Engineer: A tyrosine on a strand beside a long helix marks this site on Mb0031, an uncharacterized protein from Mycobacterium bovis.

The target is: MVSGSDSRSEPSQLSDRDLVESVLRDLSEAADKWEALVTQAETVTYSVDLGDVRAVANSDGRLLELTLHPGVMTGYAHGELADRVNLAITALRDEVEAENRARYGGRLQ

The starting nanobody is: EVQLVESGGGVVQPGGSLRLSCAASGFAISWYNMYWYRQAAGIERELIARINFDGRAKYVDSVKGRFTISRDNSENTMYLQMNSLRAEDTGLYYCAAEGVVRRTDESSFYWGQGTLVTVSS

Structure prediction before any mutation:
Amino acid sequence: MVSGSDSRSEPSQLSDRDLVESVLRDLSEAADKWEALVTQAETVTYSVDLGDVRAVANSDGRLLELTLHPGVMTGYAHGELADRVNLAITALRDEVEAENRARYGGRLQ
Amino acid sequence: EVQLVESGGGVVQPGGSLRLSCAASGFAISWYNMYWYRQAAGIERELIARINFDGRAKYVDSVKGRFTISRDNSENTMYLQMNSLRAEDTGLYYCAAEGVVRRTDESSFYWGQGTLVTVSS
């Protein structure tokens, strides 16, 4: 990955003090961009609704909500409900992980 | 960028076969329900087949038994095998993808651009 930081003056005219100030400004801008990305990630949620099971997670992958459709309580065998819940949670985890990788780290395509 | 690209359309005689492909890029289709629609001249776009993320397929009556929808998640591609084609099957065929997981700040529904199928003598 190539750094995007750049000097602000023509190299032949840049003083040591001017160079230091440019680097500090670049670091400040990078920190601001990182903070904005973190803040945006904290407000995003992911939801899945399979019809029988609905779940919501935050961008960290933490489960915020799990809801069962009323018909589930009368129609499912013992282990079938657990399988459906795990399916919903897996879908959430996979999508959160894939999106986080695409936005904040390595690219996979 | 998210994109769906259909291919495999063409001109075929009645009774013939075609296989359409819908290749996805910019996202993995693993947790998407996938759809084929078609649009004949002067008619609204109609759903003809659906395949859920878990592989279960459903069809409208007019294509049941003749068309088969399938998916290959490892190739990130959905297919429509069309057999016993009829003149009324002529039209633009579109794929669409609907995410099972929704993110609050993004749409999870995507359309392809369409591929033309012409069934004529």

How do they meet?

Analyst: Every structure and outcome here reflects how a prediction model sees the interface, and none is a laboratory measurement. Numbering is sequential along each chain, with no antibody scheme.

The binder's CDR3 loop follows the strand carrying that tyrosine, target Tyr46, with binder Val101 between strand and helix. Binder Trp31 in CDR1 lies against the helix, and Phe53 in CDR2 meets target Leu50 and Leu87. Both chains have an Arg103, and these sit close together.

Engineer: The first step mutates the binder's CDR3. What does Arg102Asn do?

Analyst: It comes out behind in the prediction, so the start remains our reference, the best design so far. Either residue makes a backbone hydrogen bond with target Ser47. Elsewhere some contacts form, while binder Arg103 loses its salt bridge to target Glu99, leaving the cause unclear.

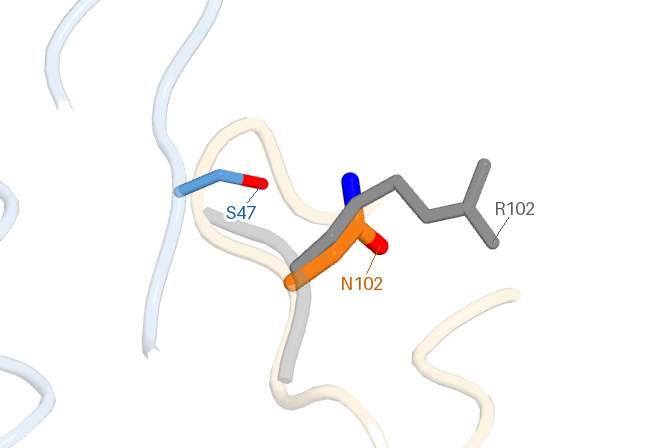
Arg102Asn beside target Ser47, with the old side chain gray, the new one orange and the target blue. Here and below, any dashes link polar atoms that lie close in one sampled model; the discussion ignores those that don't recur across predictions.

Engineer: And Val100Ile, in the same loop?

Analyst: That is predicted to be advantageous and becomes the reference. Valine only grazes the target from Ser47 to Leu50, whereas isoleucine rests against Val48. Its extra carbon probably brings it within reach of that hydrophobic surface.

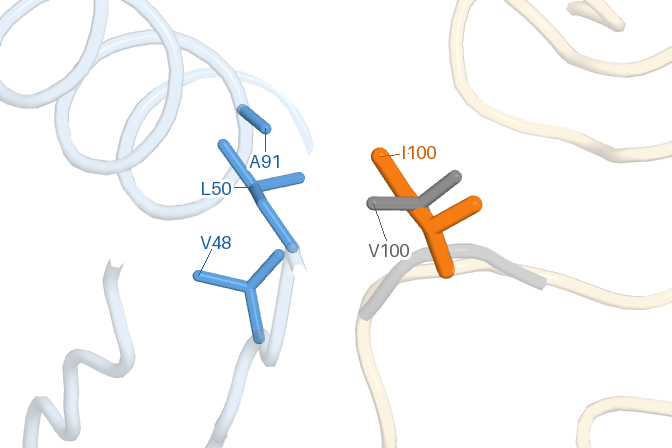
Val100Ile with target Val48, Leu50 and Ala91.

Engineer: What about Val101His next door?

Analyst: By the model, it is far less likely to bind. Valine nestles among target Tyr46, Val48, Ala91, Leu92 and Glu95. With histidine, the binder cannot be placed reliably, suggesting that a polar ring suits this largely hydrophobic pocket poorly.

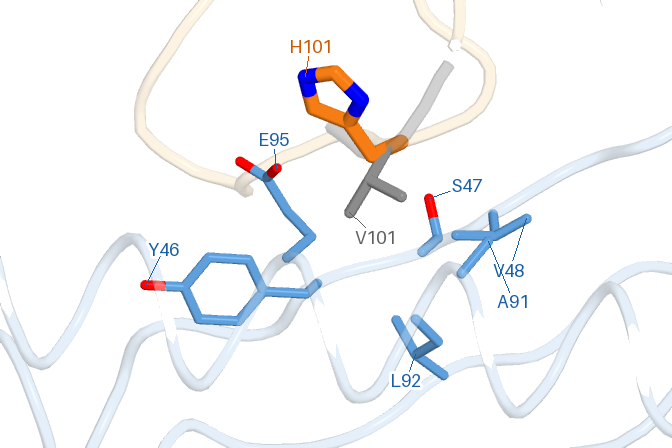
Val101His among target Tyr46, Val48, Ala91, Leu92 and Glu95.

Engineer: How does Thr104Ser fare, further along CDR3?

Analyst: It is slightly superior by the score and is carried forward. Serine keeps threonine's packing on target Thr45 and the hydrogen bonds to its backbone. The methyl group seems dispensable, though the contacts don't explain the small gain.

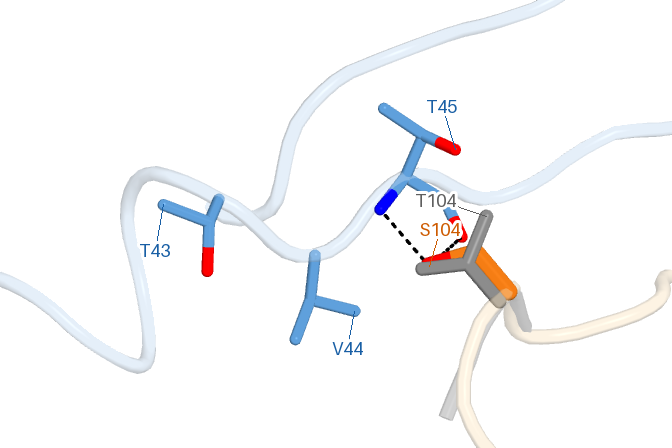
Thr104Ser beside target Thr43, Val44 and Thr45.

Engineer: What happens when Glu106Lys reverses a CDR3 charge?

Analyst: The prediction is about level, so the reference keeps glutamate. Glutamate pairs with target Arg103 but sits near the like-charged Glu99, while lysine pairs with Glu99 instead. That trade, with contacts gained and lost elsewhere, appears to even out.

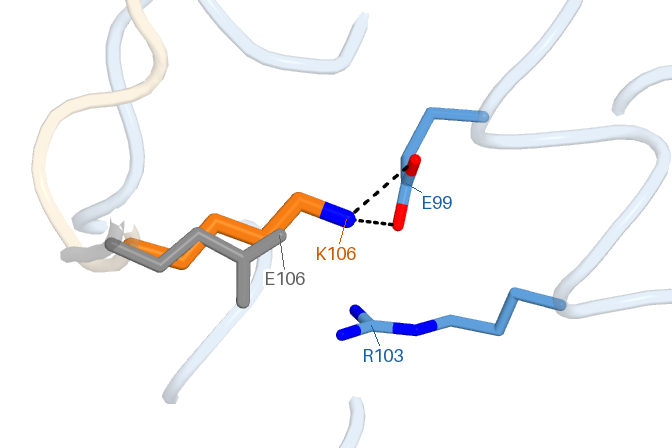
Glu106Lys with target Glu99 and Arg103.

Engineer: And Phe53Lys in CDR2?

Analyst: It falls far behind in the prediction. The ring lies against target Leu50 and Leu87, but lysine hardly reaches Leu87. A flexible, charged side chain is probably a poor cover for these leucines.

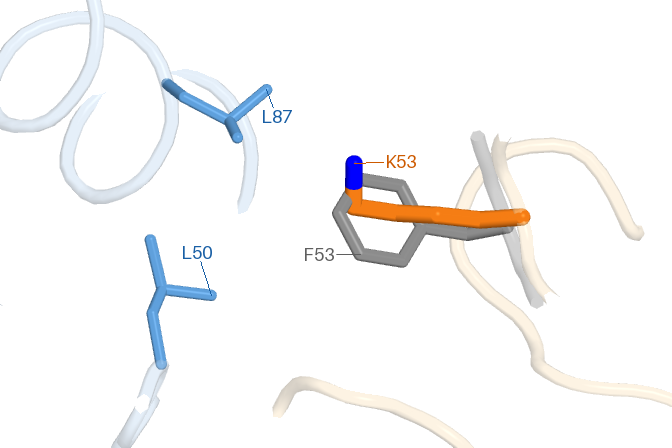
Phe53Lys near target Leu50 and Leu87.

Engineer: What does Val101Trp do?

Analyst: It is predicted to be severely damaging. Valine's fit between strand and helix gives way to a complex with no dependable arrangement. Tryptophan is hydrophobic, so its bulk is the likely problem.

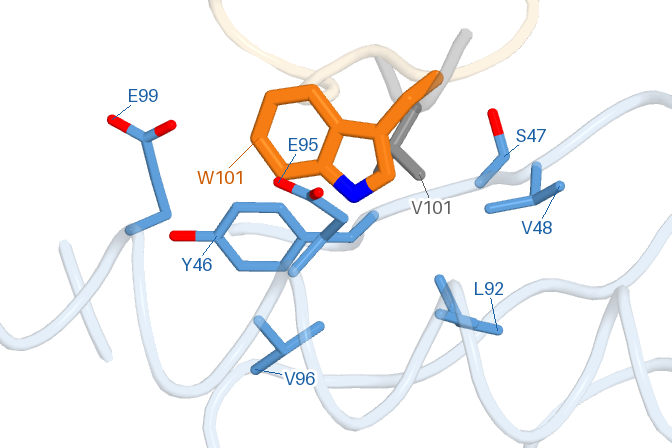
Val101Trp among target Tyr46, Val48, Leu92, Glu95 and Val96.

Engineer: How about Trp31Phe in CDR1?

Analyst: That is inferior by the score. Tryptophan covers target Leu87, Thr90 and Ala91 and donates a hydrogen bond to Asp94. Phenylalanine touches Ala91 and Asp94 but has no ring nitrogen to make that bond, which may account for the drop.

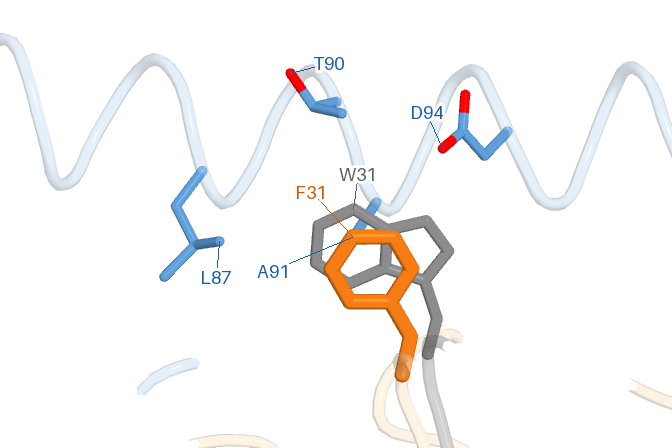
Trp31Phe against target Leu87, Thr90, Ala91 and Asp94.

Engineer: The next step combines Phe53Tyr/Arg102Asn. What follows?

Analyst: The pair is less likely to bind, by the model. Tyrosine keeps the leucine contacts and adds a hydrogen bond to target Arg84, while asparagine keeps the backbone bond to target Ser47. Arg102Asn trails on its own and may be responsible, but tyrosine's effect is not isolated.

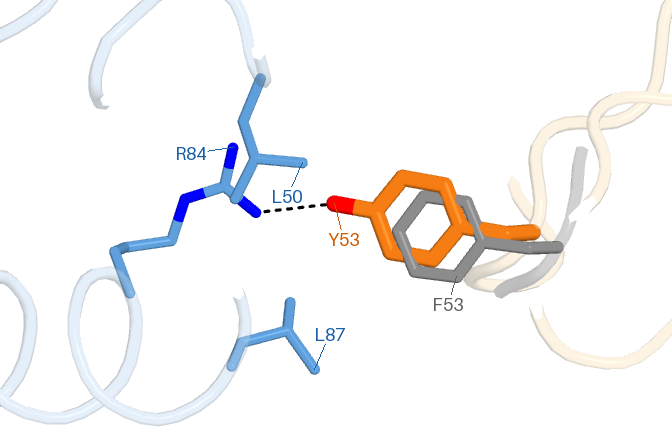
Phe53Tyr with target Leu50, Arg84 and Leu87.

Engineer: And Arg102Lys?

Analyst: It comes out slightly ahead in the prediction and joins the reference. The backbone bond to target Ser47 is unchanged. Since lysine and arginine both outrank asparagine, a long, positive side chain may help, although no contact shows why.

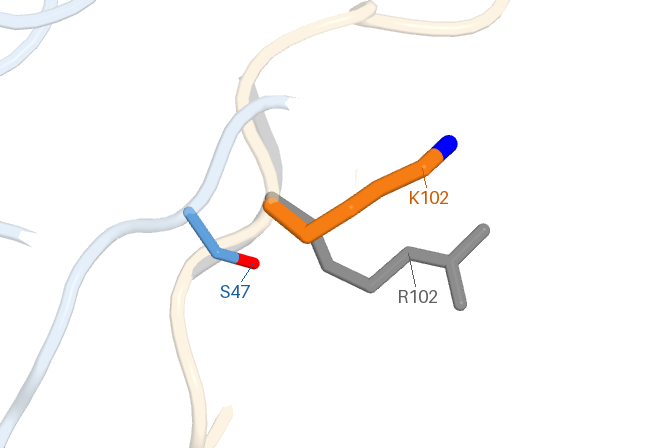
Arg102Lys beside target Ser47.

Engineer: What about Arg103Val/Glu106Lys, both in CDR3?

Analyst: By the model, this design is more likely to bind, and it becomes the reference. Valine keeps the packing on target Tyr46 while giving up arginine's other contacts, including its closeness to the positive target Arg103. Lysine lies against target Glu99 in a salt bridge, and binder Asp105 gains one with target Arg103.

Better charge matching is a plausible reason. Glu106Lys alone is neutral on an earlier reference, so the gain may come from valine or from the combination.

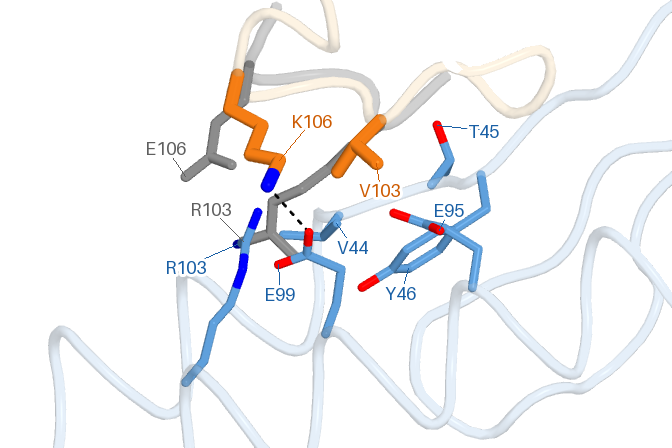
Arg103Val/Glu106Lys with target Val44, Tyr46, Glu99 and Arg103.

Engineer: How does Val101Asn compare?

Analyst: It is far inferior by the score, and no trustworthy binding geometry emerges. Asparagine is close to valine in size, so its polar amide is probably what the pocket around target Val48 and Leu92 cannot accommodate.

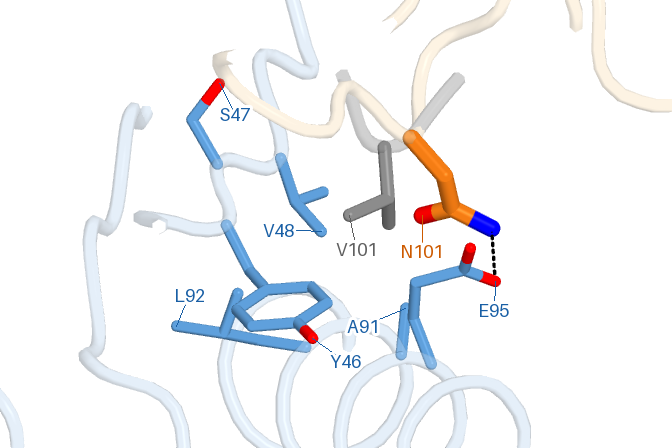
Val101Asn among target Tyr46, Val48, Ala91, Leu92 and Glu95.

Engineer: And Val103Arg/Ser107Asp?

Analyst: Together they are predicted to be damaging. Arginine reaches target Val44, Tyr46 and Glu99, forming a salt bridge with the glutamate, but again approaches target Arg103, whose bridge to binder Asp105 disappears. Binder position 107 has no lasting contact either way. Repulsion between the arginines is a reasonable inference, though this step doesn't separate the mutations.

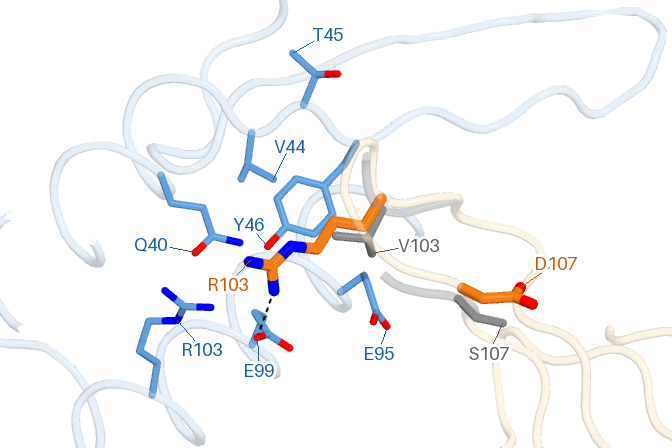
Val103Arg/Ser107Asp with target Val44, Tyr46, Glu99 and Arg103.

Engineer: What does Asp105Phe do in that loop?

Analyst: It comes out behind in the prediction. Aspartate makes a hydrogen bond to target Gln40 and the salt bridge to target Arg103. Phenylalanine instead leans on target Val44 and Glu99, which apparently fails to repay the lost polar contacts.

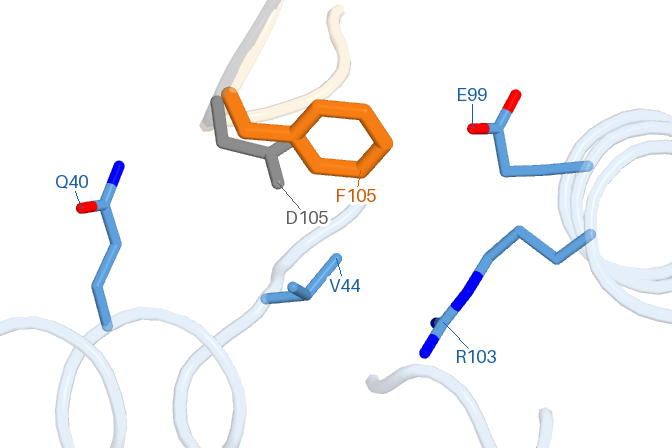
Asp105Phe with target Gln40, Val44, Glu99 and Arg103.

Engineer: Back in CDR1, what about Trp31Leu?

Analyst: The model makes it far less likely to bind. Of tryptophan's contacts along the target helix, leucine retains only Ala91, and the bond to Asp94 is gone. The drop is larger than with phenylalanine, suggesting that a broad aromatic face matters.

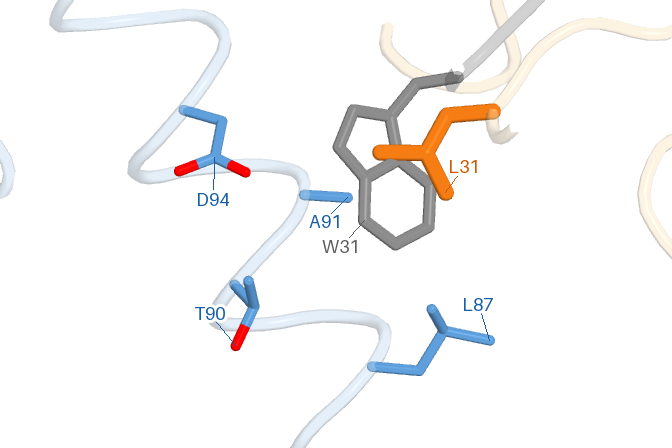
Trp31Leu against target Leu87, Thr90, Ala91 and Asp94.

Engineer: And Ser104Asn?

Analyst: By the score, it is inferior. The hydrogen bonds to target Thr45 persist, but packing shifts to target Val44, and binder Asp105 and Lys106 lose their salt bridges. Asparagine reaches further than serine or threonine and may nudge the loop out of position.

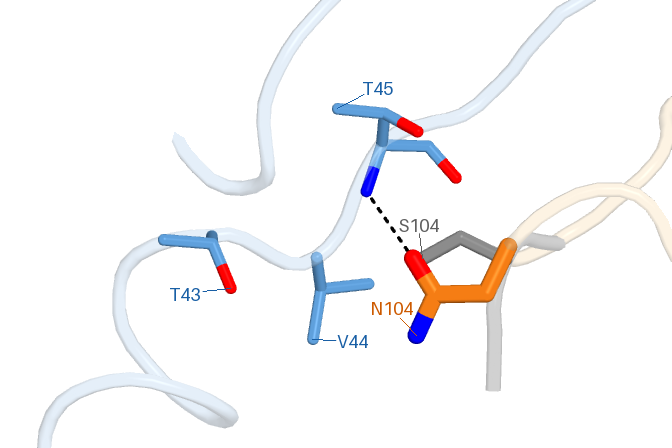
Ser104Asn beside target Thr43, Val44 and Thr45.

Engineer: What happens with Trp31Phe/Ser104Asn together?

Analyst: The combination is predicted to be damaging, as each mutation is alone. Phenylalanine here preserves the helix packing but lacks the hydrogen bond to target Asp94. Asparagine again meets target Val44, and the same neighboring salt bridges vanish. Both changes may contribute.

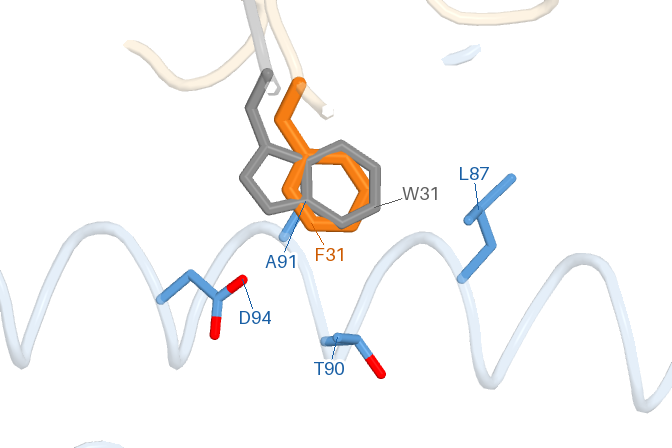
Trp31Phe with target Leu87, Thr90, Ala91 and Asp94.

Engineer: How does Val101Ser fare?

Analyst: It lands far behind in the prediction. Of valine's partners in the pocket, serine keeps only target Glu95, and binder Trp31 also loses its hold on target Thr90 and Asp94. Serine is probably too small and polar to seat the loop.

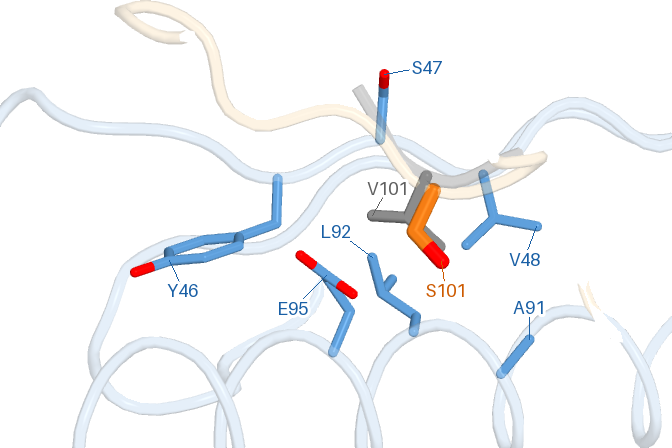
Val101Ser among target Tyr46, Val48, Ala91, Leu92 and Glu95.

Engineer: Which design ranks highest overall?

Analyst: The one carrying Val100Ile/Arg102Lys/Arg103Val/Thr104Ser/Glu106Lys. It is far superior to the start by the score, and its interface is predicted with confidence.

Its sequence is: EVQLVESGGGVVQPGGSLRLSCAASGFAISWYNMYWYRQAAGIERELIARINFDGRAKYVDSVKGRFTISRDNSENTMYLQMNSLRAEDTGLYYCAAEGIVKVSDKSSFYWGQGTLVTVSS

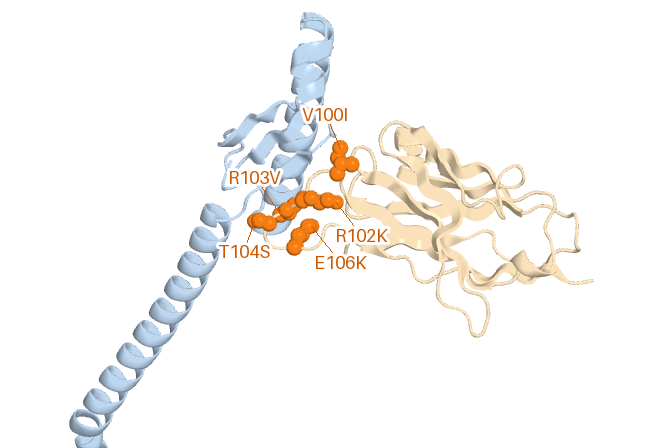
The whole final complex, with the target pale blue, the binder pale orange and side chains that differ from the start as orange spheres.

Engineer: So what does this target want from a binder?

Analyst: The predictions favor an interface carried by binder Val101, Trp31 and Phe53. Position 101 needs a compact hydrophobic side chain between the target's strand and helix, with polar or bulky replacements avoided. Position 31 prefers tryptophan's broad ring and its hydrogen bond to target Asp94. Position 53 favors an aromatic ring over lysine against the target's leucines.

Along the strand, they favor backbone pairing from binder positions 102 and 104 to target Ser47 and Thr45. Lysine and serine respectively have a slight edge there, and asparagine is best avoided at both. Isoleucine at 100 adds packing on target Val48.

Further along CDR3, they favor matched charges: an uncharged binder Val103 on target Tyr46, together with binder Asp105 facing target Arg103 and binder Lys106 facing target Glu99. Designs that give up that aspartate, or place an arginine beside the target's Arg103, are predicted to fare worse.